# Swapping side chains in an antibody against a general stress protein

The target is a general stress protein from Sporosarcina newyorkensis: MHEIFTTEQWEDLLDQSNEVPILLMKHSSTCPISLAAFDAFQRVETDLPKYYLIVQKSRPLSREIEGDLQIRHESPQLFLMKNGNVVWQATHYSIREPAITHAIQEHYA

The starting antibody Fv, numbered sequentially along each chain: VH: QVQLVESGGGLVKPGGSLRLSCVSSGFTLEKHAMSWVRQAPGGGLEWVANIYRFFGLKYYVDSVKGRFTSSRDNTKNSLFLQLNSLRAEDTGIYYCTRRKRDDGNWGQGTLVTVSS VL: DVVLTQSPLSLPVILGQPASISCRSSQSLDNGGRRRSLNWFQQRPGQSPRRLIYKISNRDSGVPERFSGSGSGTDFTLEISRVEAEDVGIYYCMQRFQRPYTFGQGTKVEIK

Predicted structure:
């Protein structure tokens, strides 16, 4: 998994999602719910690129993502992105290894 | 100061090959996605390729797919574009550029001429 | 493909006066807050292109404040509030909203 910090890295992720679906998590490093979600995300076995940002470290980036996607900010929040679009998301307790695996199978054939 | 210097252009017959180089300085190549853009003799610009940071991912415009291959050598701060099966339509100035929000400049470009 | 049409193609200007360049997209670049990448480039005589504006209205580092970008949907504008001699050259709009990424045909700005 790779951490992103900047708007330009976010632009590159959107562009990259035209080649292969990508996974991006907004992570709150001080929140137990987010730590559990982050652990589940790490355990998922996939060839898809996995990215994350830490909301407390990268608030301007988190706000730009909210504005670009027009999806209300949550943390934890996990996106599956394809062709510059969010095709699936999960928040809070919904970020579970089986849910993520199912979403990948549905959108990555 | 950020600099990009393209080289390797020249005159080649149709069906020929060239290898372009882009040497960077003033930044860490590994930390950026890179792109190739070309300019036709009439001034028209075409986005040719993207080379992403991770997973070996690359994008090529359809007109060059299967003929052009780009690669990077992070230890030499260098980006490469292999041009194969060249056509007259590939004639132009080839620029490399960094995918960065505040980078306002490209390299000077290298001229590729495909003529019989 | 998204076709970008620039107007005018040739723009004679007077030093110190404003100038405006239009870029029209064949498809909307506004998809409910999806990432909108309409950029503007300047190519001075004998030089390589340089990006001036990214994401419609954000100036690149070192770009003078006299340059501004605006627009939404299919209609975009680059404005120069007071033209200076160094502003001569060809200006291109460019979209990264969808592949293939495309440029307008260019607008040549020259001093009367």
């Amino acid at each position: 998994m790779h951490e992103i910090f900047t708007t330009e890295q976010w632009e590159d992720l959107l562009d990259q999602s035209n080649e292969v679906p990508i996974l991006l998590m907004k992570h709150s490093s001080t929140c137990p719910i987010s730590l559990a979600a982050f652990d589940a995300f790490q355990r998922v076995e996939t060839d898809l690129p996995k990215y994350y940002l830490i909301v407390q470290k990268s608030r301007p980036l988190s706000r730009e993502i909210e504005g670009d996607l027009q999806i209300r900010h949550e943390s934890p929040q996990l996106f599956l992105m394809k062709n510059g679009n969010v095709v699936w998301q999960a928040t809070h307790y919904s970020i579970r290894e089986p849910a993520i695996t199912h979403a990948i199978q549905e959108h990555y054939a | 100061q950020v600099q990009l210097v393209e080289s390797g252009g020249g005159l080649v017959k149709p069906g020929g090959s060239l290898r372009l180089s882009c040497v960077s300085s003033g930044f860490t190549l590994e930390k950026h996605a890179m792109s190739w853009v070309r300019q036709a003799p009439g001034g028209g610009l075409e986005w040719v390729a993207n080379i992403y940071r991770f997973f070996g991912l690359k994008y090529y415009v359809d007109s060059v797919k299967g003929r052009f291959t780009s690669s990077r050598d992070n230890t030499k701060n260098s980006l490469f574009l292999q041009l194969n099966s060249l056509r007259a339509e590939d004639t132009g100035i080839y620029y490399c550029t960094r995918r960065k929000r505040d980078d306002g400049n490209w390299g000077q470009g290298t001229l590729v001429t495909v003529s019989s | 493909d998204v076709v970008l049409t620039q107007s005018p193609l040739s723009l004679p200007v007077i030093l110190g006066q404003p100038a405006s360049i239009s870029c029209r997209s064949s498809q909307s670049l506004d998809n409910g807050g999806r990432r909108r990448s309409l950029n503007w480039f300047q190519q001075r005589p004998g030089q390589s292109p340089r990006r001036l504006i990214y994401k419609i209205s954000n100036r690149d580092s070192g770009v003078p404040e006299r340059f501004s970008g605006s627009g939404s949907g299919t209609d975009f504008t680059l404005e120069i509030s007071r033209v200076e001699a160094e502003d001569v050259g060809i200006y291109y709009c460019m979209q990264r909203f969808q592949r293939p990424y495309t440029f307008g045909q260019g607008t040549k700005v020259e001093i009367k």

All structures and outcomes here are computed, not measured, with each effect drawn from comparing predicted interfaces.

## Trial 1: H:F55Y

Would you expect H:F55Y to help the binder engage the target? Yes, it should help greatly.

H:F55 in CDR-H2 rests against H2, P49 and Y51 (H: and L: mark the binder's heavy and light chains; unprefixed residues are the target's). Tyrosine keeps those contacts and adds a hydrogen bond to the backbone of K50. The gain probably comes from anchoring a ring that already fits. This becomes the working design.

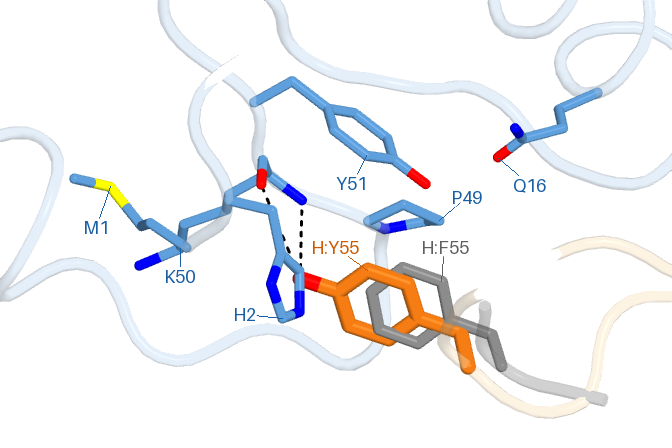
H:F55Y near H2, P49, K50 and Y51, with the old side chain gray, the new one orange and target residues blue. Throughout, dashed lines are the polar contacts of just the one model drawn; the text counts only contacts that most of the models share.

## Trial 2: H:F54I

Assuming the H:F54I variant were built, would it beat the working design at binding? Probably not; it is predicted to fall far short.

H:F54 lies against the target's H2. With isoleucine, the binder cannot be placed reliably at all. A branched side chain may be a poor substitute for a flat ring beside histidine, though there are no new contacts to check. H:F54 stays.

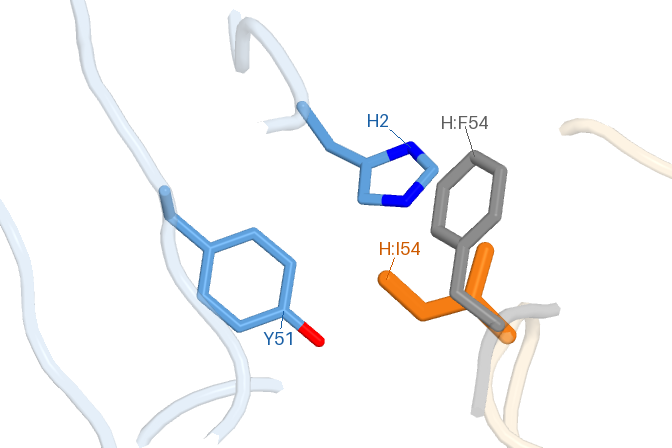
H:F54I with target residues H2 and Y51.

## Trial 3: H:K100S

Does H:K100S improve predicted binding? No, it's roughly neutral.

This CDR-H3 lysine only grazes E8, and serine does likewise. Nearby, H:R99 loses its salt bridge to D15 without apparent cost. The lysine's charge seems to contribute little, and the working design is unchanged.

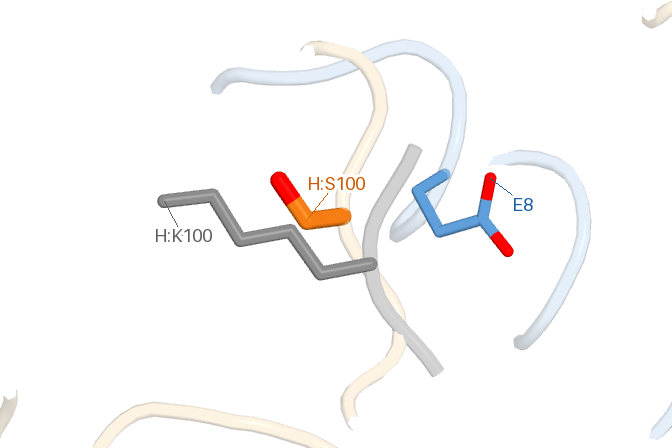
H:K100S with target residue E8.

## Trial 4: H:A33S/H:L57I

Does H:A33S/H:L57I render the binder less effective? No, it is predicted to bind better.

In CDR-H1, alanine hardly reaches D12, whereas serine's hydroxyl hydrogen-bonds to it. In CDR-H2, leucine leans on Q16, while isoleucine also covers E19 and V20, and H:Y59 settles against E19. Meanwhile, D15 loses its hydrogen bonds with H:N50 and H:Y52 and its salt bridge with L:R99.

The added bond and broader packing plausibly outweigh those losses, but neither swap can take the credit alone. Both enter the working design.

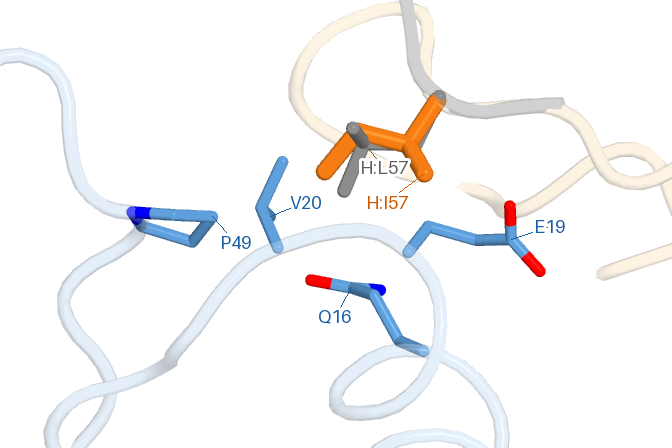
H:L57I with target residues Q16, E19, V20 and P49.

## Trial 5: L:Y101H

Does L:Y101H improve binding, or is it a liability? Neither; it's predicted to be neutral.

The CDR-L3 tyrosine hydrogen-bonds to D15, which the shorter histidine only brushes. That bond appears dispensable, but the swap offers no gain and is left behind.

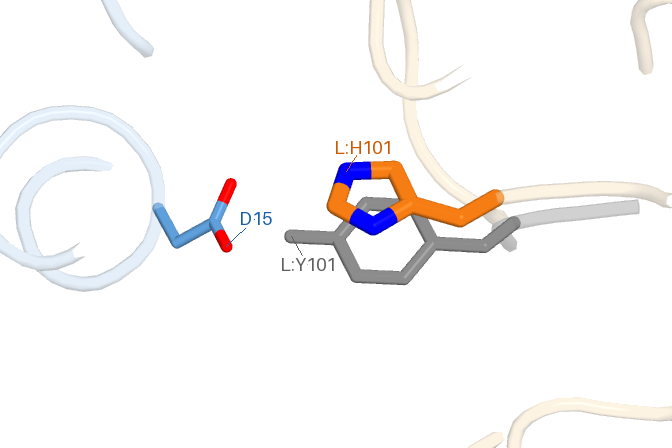
L:Y101H with target residue D15.

## Trial 6: H:K100H/L:R99L

Would you expect H:K100H/L:R99L to help the binder engage the target? No, it should hinder engagement.

Histidine sits more snugly against E8 than lysine does. In CDR-L3, however, L:R99 gives up a salt bridge to E19 and a hydrogen bond to the D15 backbone, leaving leucine simply resting on D15. L:R34 also loses its hydrogen bond to N85. Removing a positive charge beside an acidic helix is the likelier culprit, though this pair cannot establish that. Neither swap is kept.

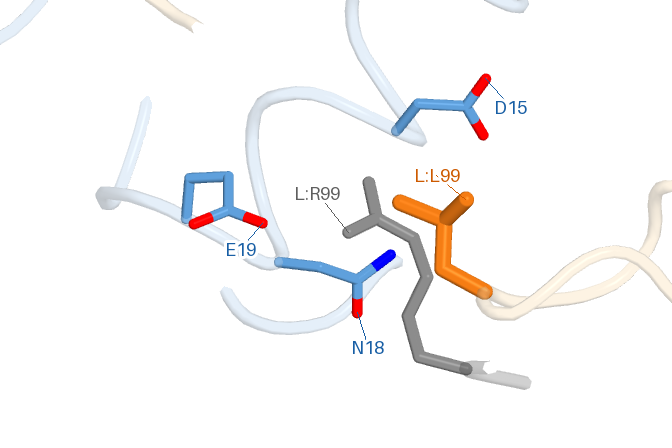
L:R99L with target residues D15, N18 and E19.

## Trial 7: H:T28S/H:R101D

Assuming the H:T28S/H:R101D variant were built, would it outdo the working design? Probably not; they're predicted to be even.

Position H:28 in CDR-H1 has no lasting target contact with either residue. H:R101 in CDR-H3 lies against E8, with a backbone hydrogen bond, while aspartate brings a negative charge close to E11. L:R34 loses its bond to N85 too.

However, H:N50, H:Y52 and L:R99 regain their polar links to D15, perhaps offsetting the repulsion. The working design stands.

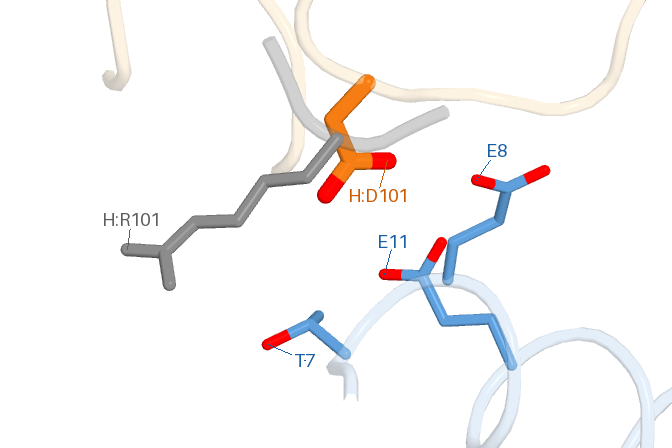
H:R101D with target residues T7, E8 and E11.

## Trial 8: H:Y52V

Does H:Y52V improve predicted binding? No, it makes it far worse.

This CDR-H2 tyrosine lies across D12, D15 and Q16 on the target's helix. With valine, no trustworthy arrangement of the complex emerges. Such a small side chain probably cannot replace the ring's broad surface, and the swap is dropped.

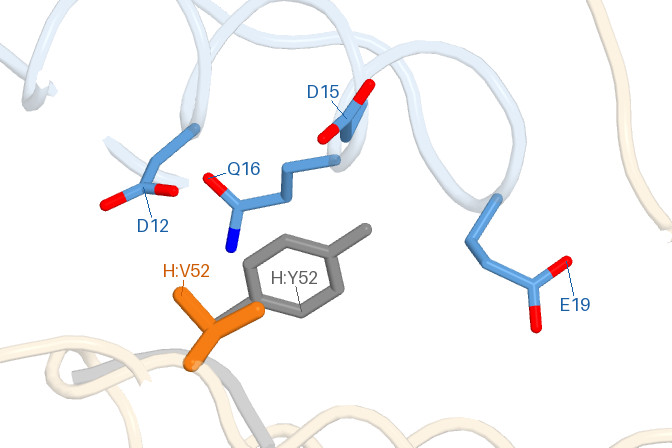
H:Y52V with target residues D12, D15, Q16 and E19.

## Trial 9: H:Y52F

Does H:Y52F make the binder less effective? No, the prediction is that it becomes more effective.

Phenylalanine stays against D15 and Q16 but no longer covers D12. L:R99 gains packing with E19 while losing its bond to the D15 backbone, and L:Y101 also loses its bond to D15.

The contacts don't clearly explain the gain. The tyrosine has no hydrogen bond to the target going into this trial, so its hydroxyl may be a burden to bury. H:F52 joins the working design.

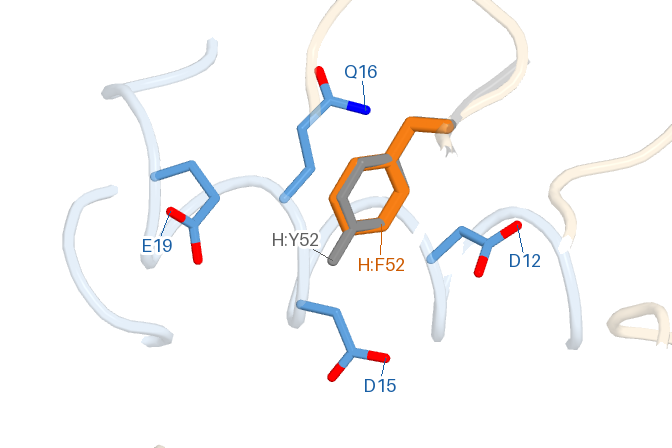
H:Y52F with target residues D12, D15, Q16 and E19.

## Trial 10: L:R99L

Is L:R99L, on its own, an improvement or a liability? It's a predicted liability.

The arginine now lies along N18 and E19, hydrogen-bonding to the N18 backbone and forming a salt bridge with E19. Leucine keeps only the contact with N18. Elsewhere, H:R101 leaves T7 and H:D102 comes close to the like-charged E8, although L:Y101 recovers its bond to D15.

This end of the helix seems to want a long, positive hydrogen-bond donor, which supports the suspicion from trial 6. L:R99 stays.

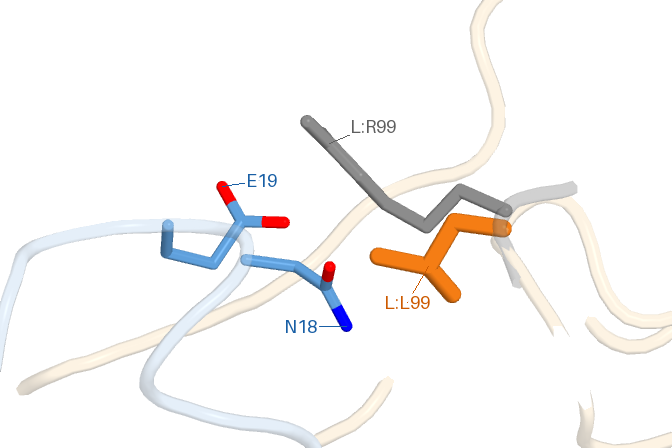
L:R99L with target residues N18 and E19.

## Trial 11: H:R101G/L:R36V

Would you expect H:R101G/L:R36V to strengthen engagement? No, it should weaken it.

In the current working design, H:R101 rests on T7 and E8, hydrogen-bonds to T7 and forms salt bridges with E11 and E64. Glycine merely skims E8. L:R36 in CDR-L1 lies against L14 and bonds to the G84 backbone, while valine makes no consistent contact. New contacts from L:R99 and L:Y101 to D15 apparently fail to compensate.

Either loss could matter, though trial 7 cautions against blaming H:R101G alone. Both arginines remain.

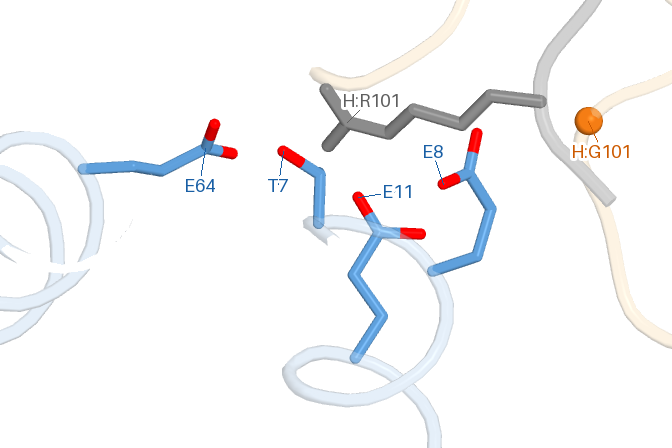
H:R101G with target residues T7, E8, E11 and E64.

## Trial 12: H:K100L

If the H:K100L variant were built, would it bind better than the working design? Probably not; the two are expected to be level.

Lysine's faint contact with E8 disappears with leucine. H:F54 slips off Y51, and H:R101 loses its packing with T7 and its salt bridge to E11, all at little apparent cost. As with serine, position H:100 looks tolerant. The swap is not carried forward.

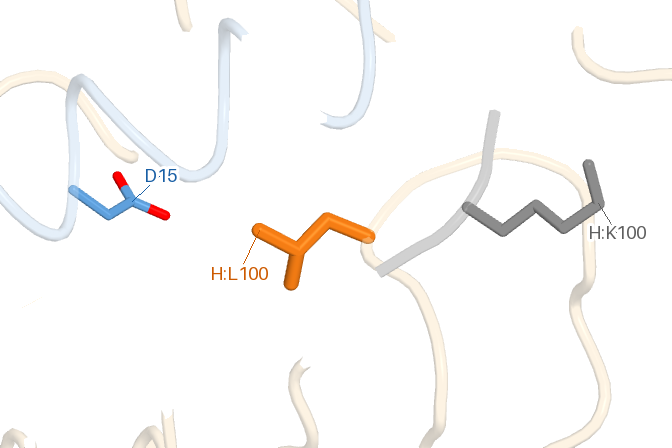
H:K100L with target residue D15, the old binder laid onto the new pose.

## Trial 13: H:F52L

Does H:F52L improve binding? No, predicted binding gets much worse.

Phenylalanine sits against D15 and Q16, but with leucine the binder's position becomes uncertain. Leucine is larger than valine and also hydrophobic, so greasy bulk seems insufficient: the flat ring is probably what counts. H:F52 stays.

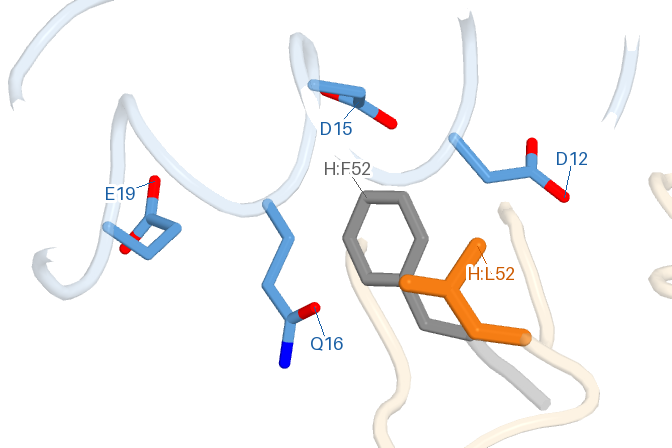
H:F52L with target residues D12, D15, Q16 and E19.

## Trial 14: H:F52Y/L:R99L

Does H:F52Y/L:R99L leave the binder less effective? Yes, it is predicted to be less effective.

Tyrosine again covers D12 alongside D15 and Q16. Leucine touches N18 but loses arginine's backbone bond there and its salt bridge to E19. L:Y101 regains its bond to D15, while L:R34 moves off D68. The result agrees with trials 9 and 10, which separately favor phenylalanine and arginine. Neither swap is adopted.

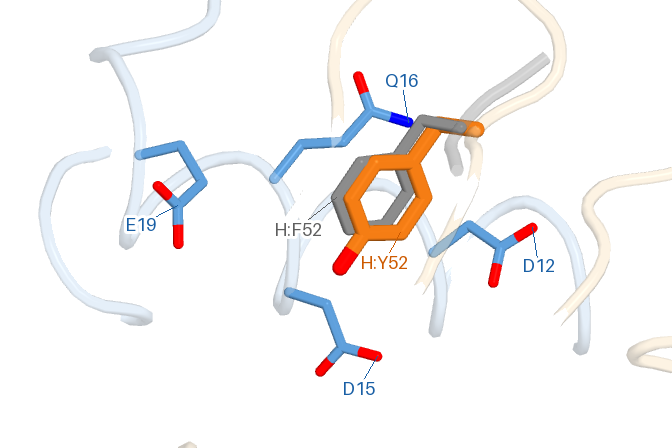
H:F52Y with target residues D12, D15, Q16 and E19.

## Trial 15: H:F52I/L:G33Y

Does H:F52I/L:G33Y improve binding, or is it a liability? It's predicted to be a severe liability.

Isoleucine removes the ring from D15 and Q16, while tyrosine adds bulk in CDR-L1, where glycine lightly touches G67, D68 and Q70. No dependable complex results. Given valine and leucine at H:52, losing the ring could be enough to explain this, so the effect of L:G33Y remains unknown. Both are discarded.

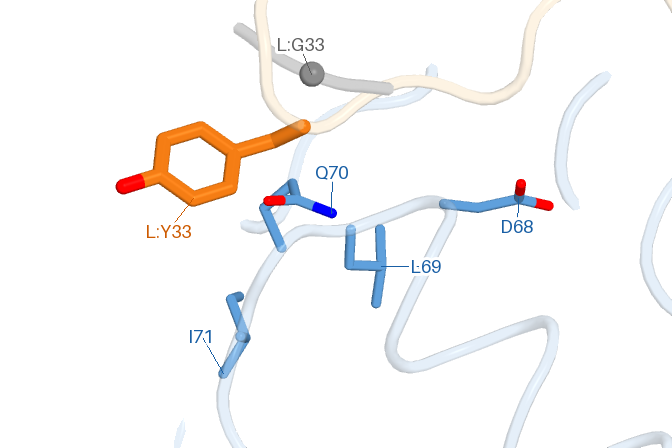
L:G33Y with target residues D68, L69, Q70 and I71, the variant laid onto the earlier design's pose.

## What this target wants

The best design comes from trial 9 and carries H:A33S/H:Y52F/H:F55Y/H:L57I. It has a confidently modelled interface and is predicted to bind far better than the start.

Its sequence: VH: QVQLVESGGGLVKPGGSLRLSCVSSGFTLEKHSMSWVRQAPGGGLEWVANIFRFYGIKYYVDSVKGRFTSSRDNTKNSLFLQLNSLRAEDTGIYYCTRRKRDDGNWGQGTLVTVSS VL: DVVLTQSPLSLPVILGQPASISCRSSQSLDNGGRRRSLNWFQQRPGQSPRRLIYKISNRDSGVPERFSGSGSGTDFTLEISRVEAEDVGIYYCMQRFQRPYTFGQGTKVEIK

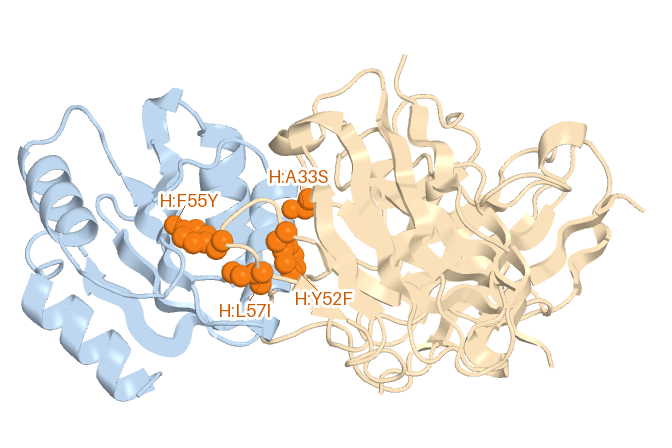
The whole final complex, with the target pale blue, the binder pale orange and side chains that differ from the start as orange spheres.

The predictions favor aromatic rings in CDR-H2: phenylalanine at H:52 against D15 and Q16, phenylalanine at H:54 against H2 and Y51, and tyrosine at H:55, bonding to the backbones of M1 and K50. A hydroxyl helps at H:55, yet H:52 does better without one. Serine at H:33, bonding to D12, and isoleucine at H:57, beside V20, are favored as a pair.

Around these, the modelled interface meets the target's acidic helices with positive side chains. L:R99, paired with E19, has the clearest support. H:R99 and L:R96 also meet the helix carrying D15, and L:K55 pairs with E64 and D68, though none of these is varied. H:R101 and L:R36 are worth keeping on the evidence of their joint loss, while H:100 and L:101 appear more forgiving.

Above all, the predictions argue against trading the rings at H:52 or H:54 for branched aliphatic side chains, and against replacing L:R99 with an uncharged residue such as leucine.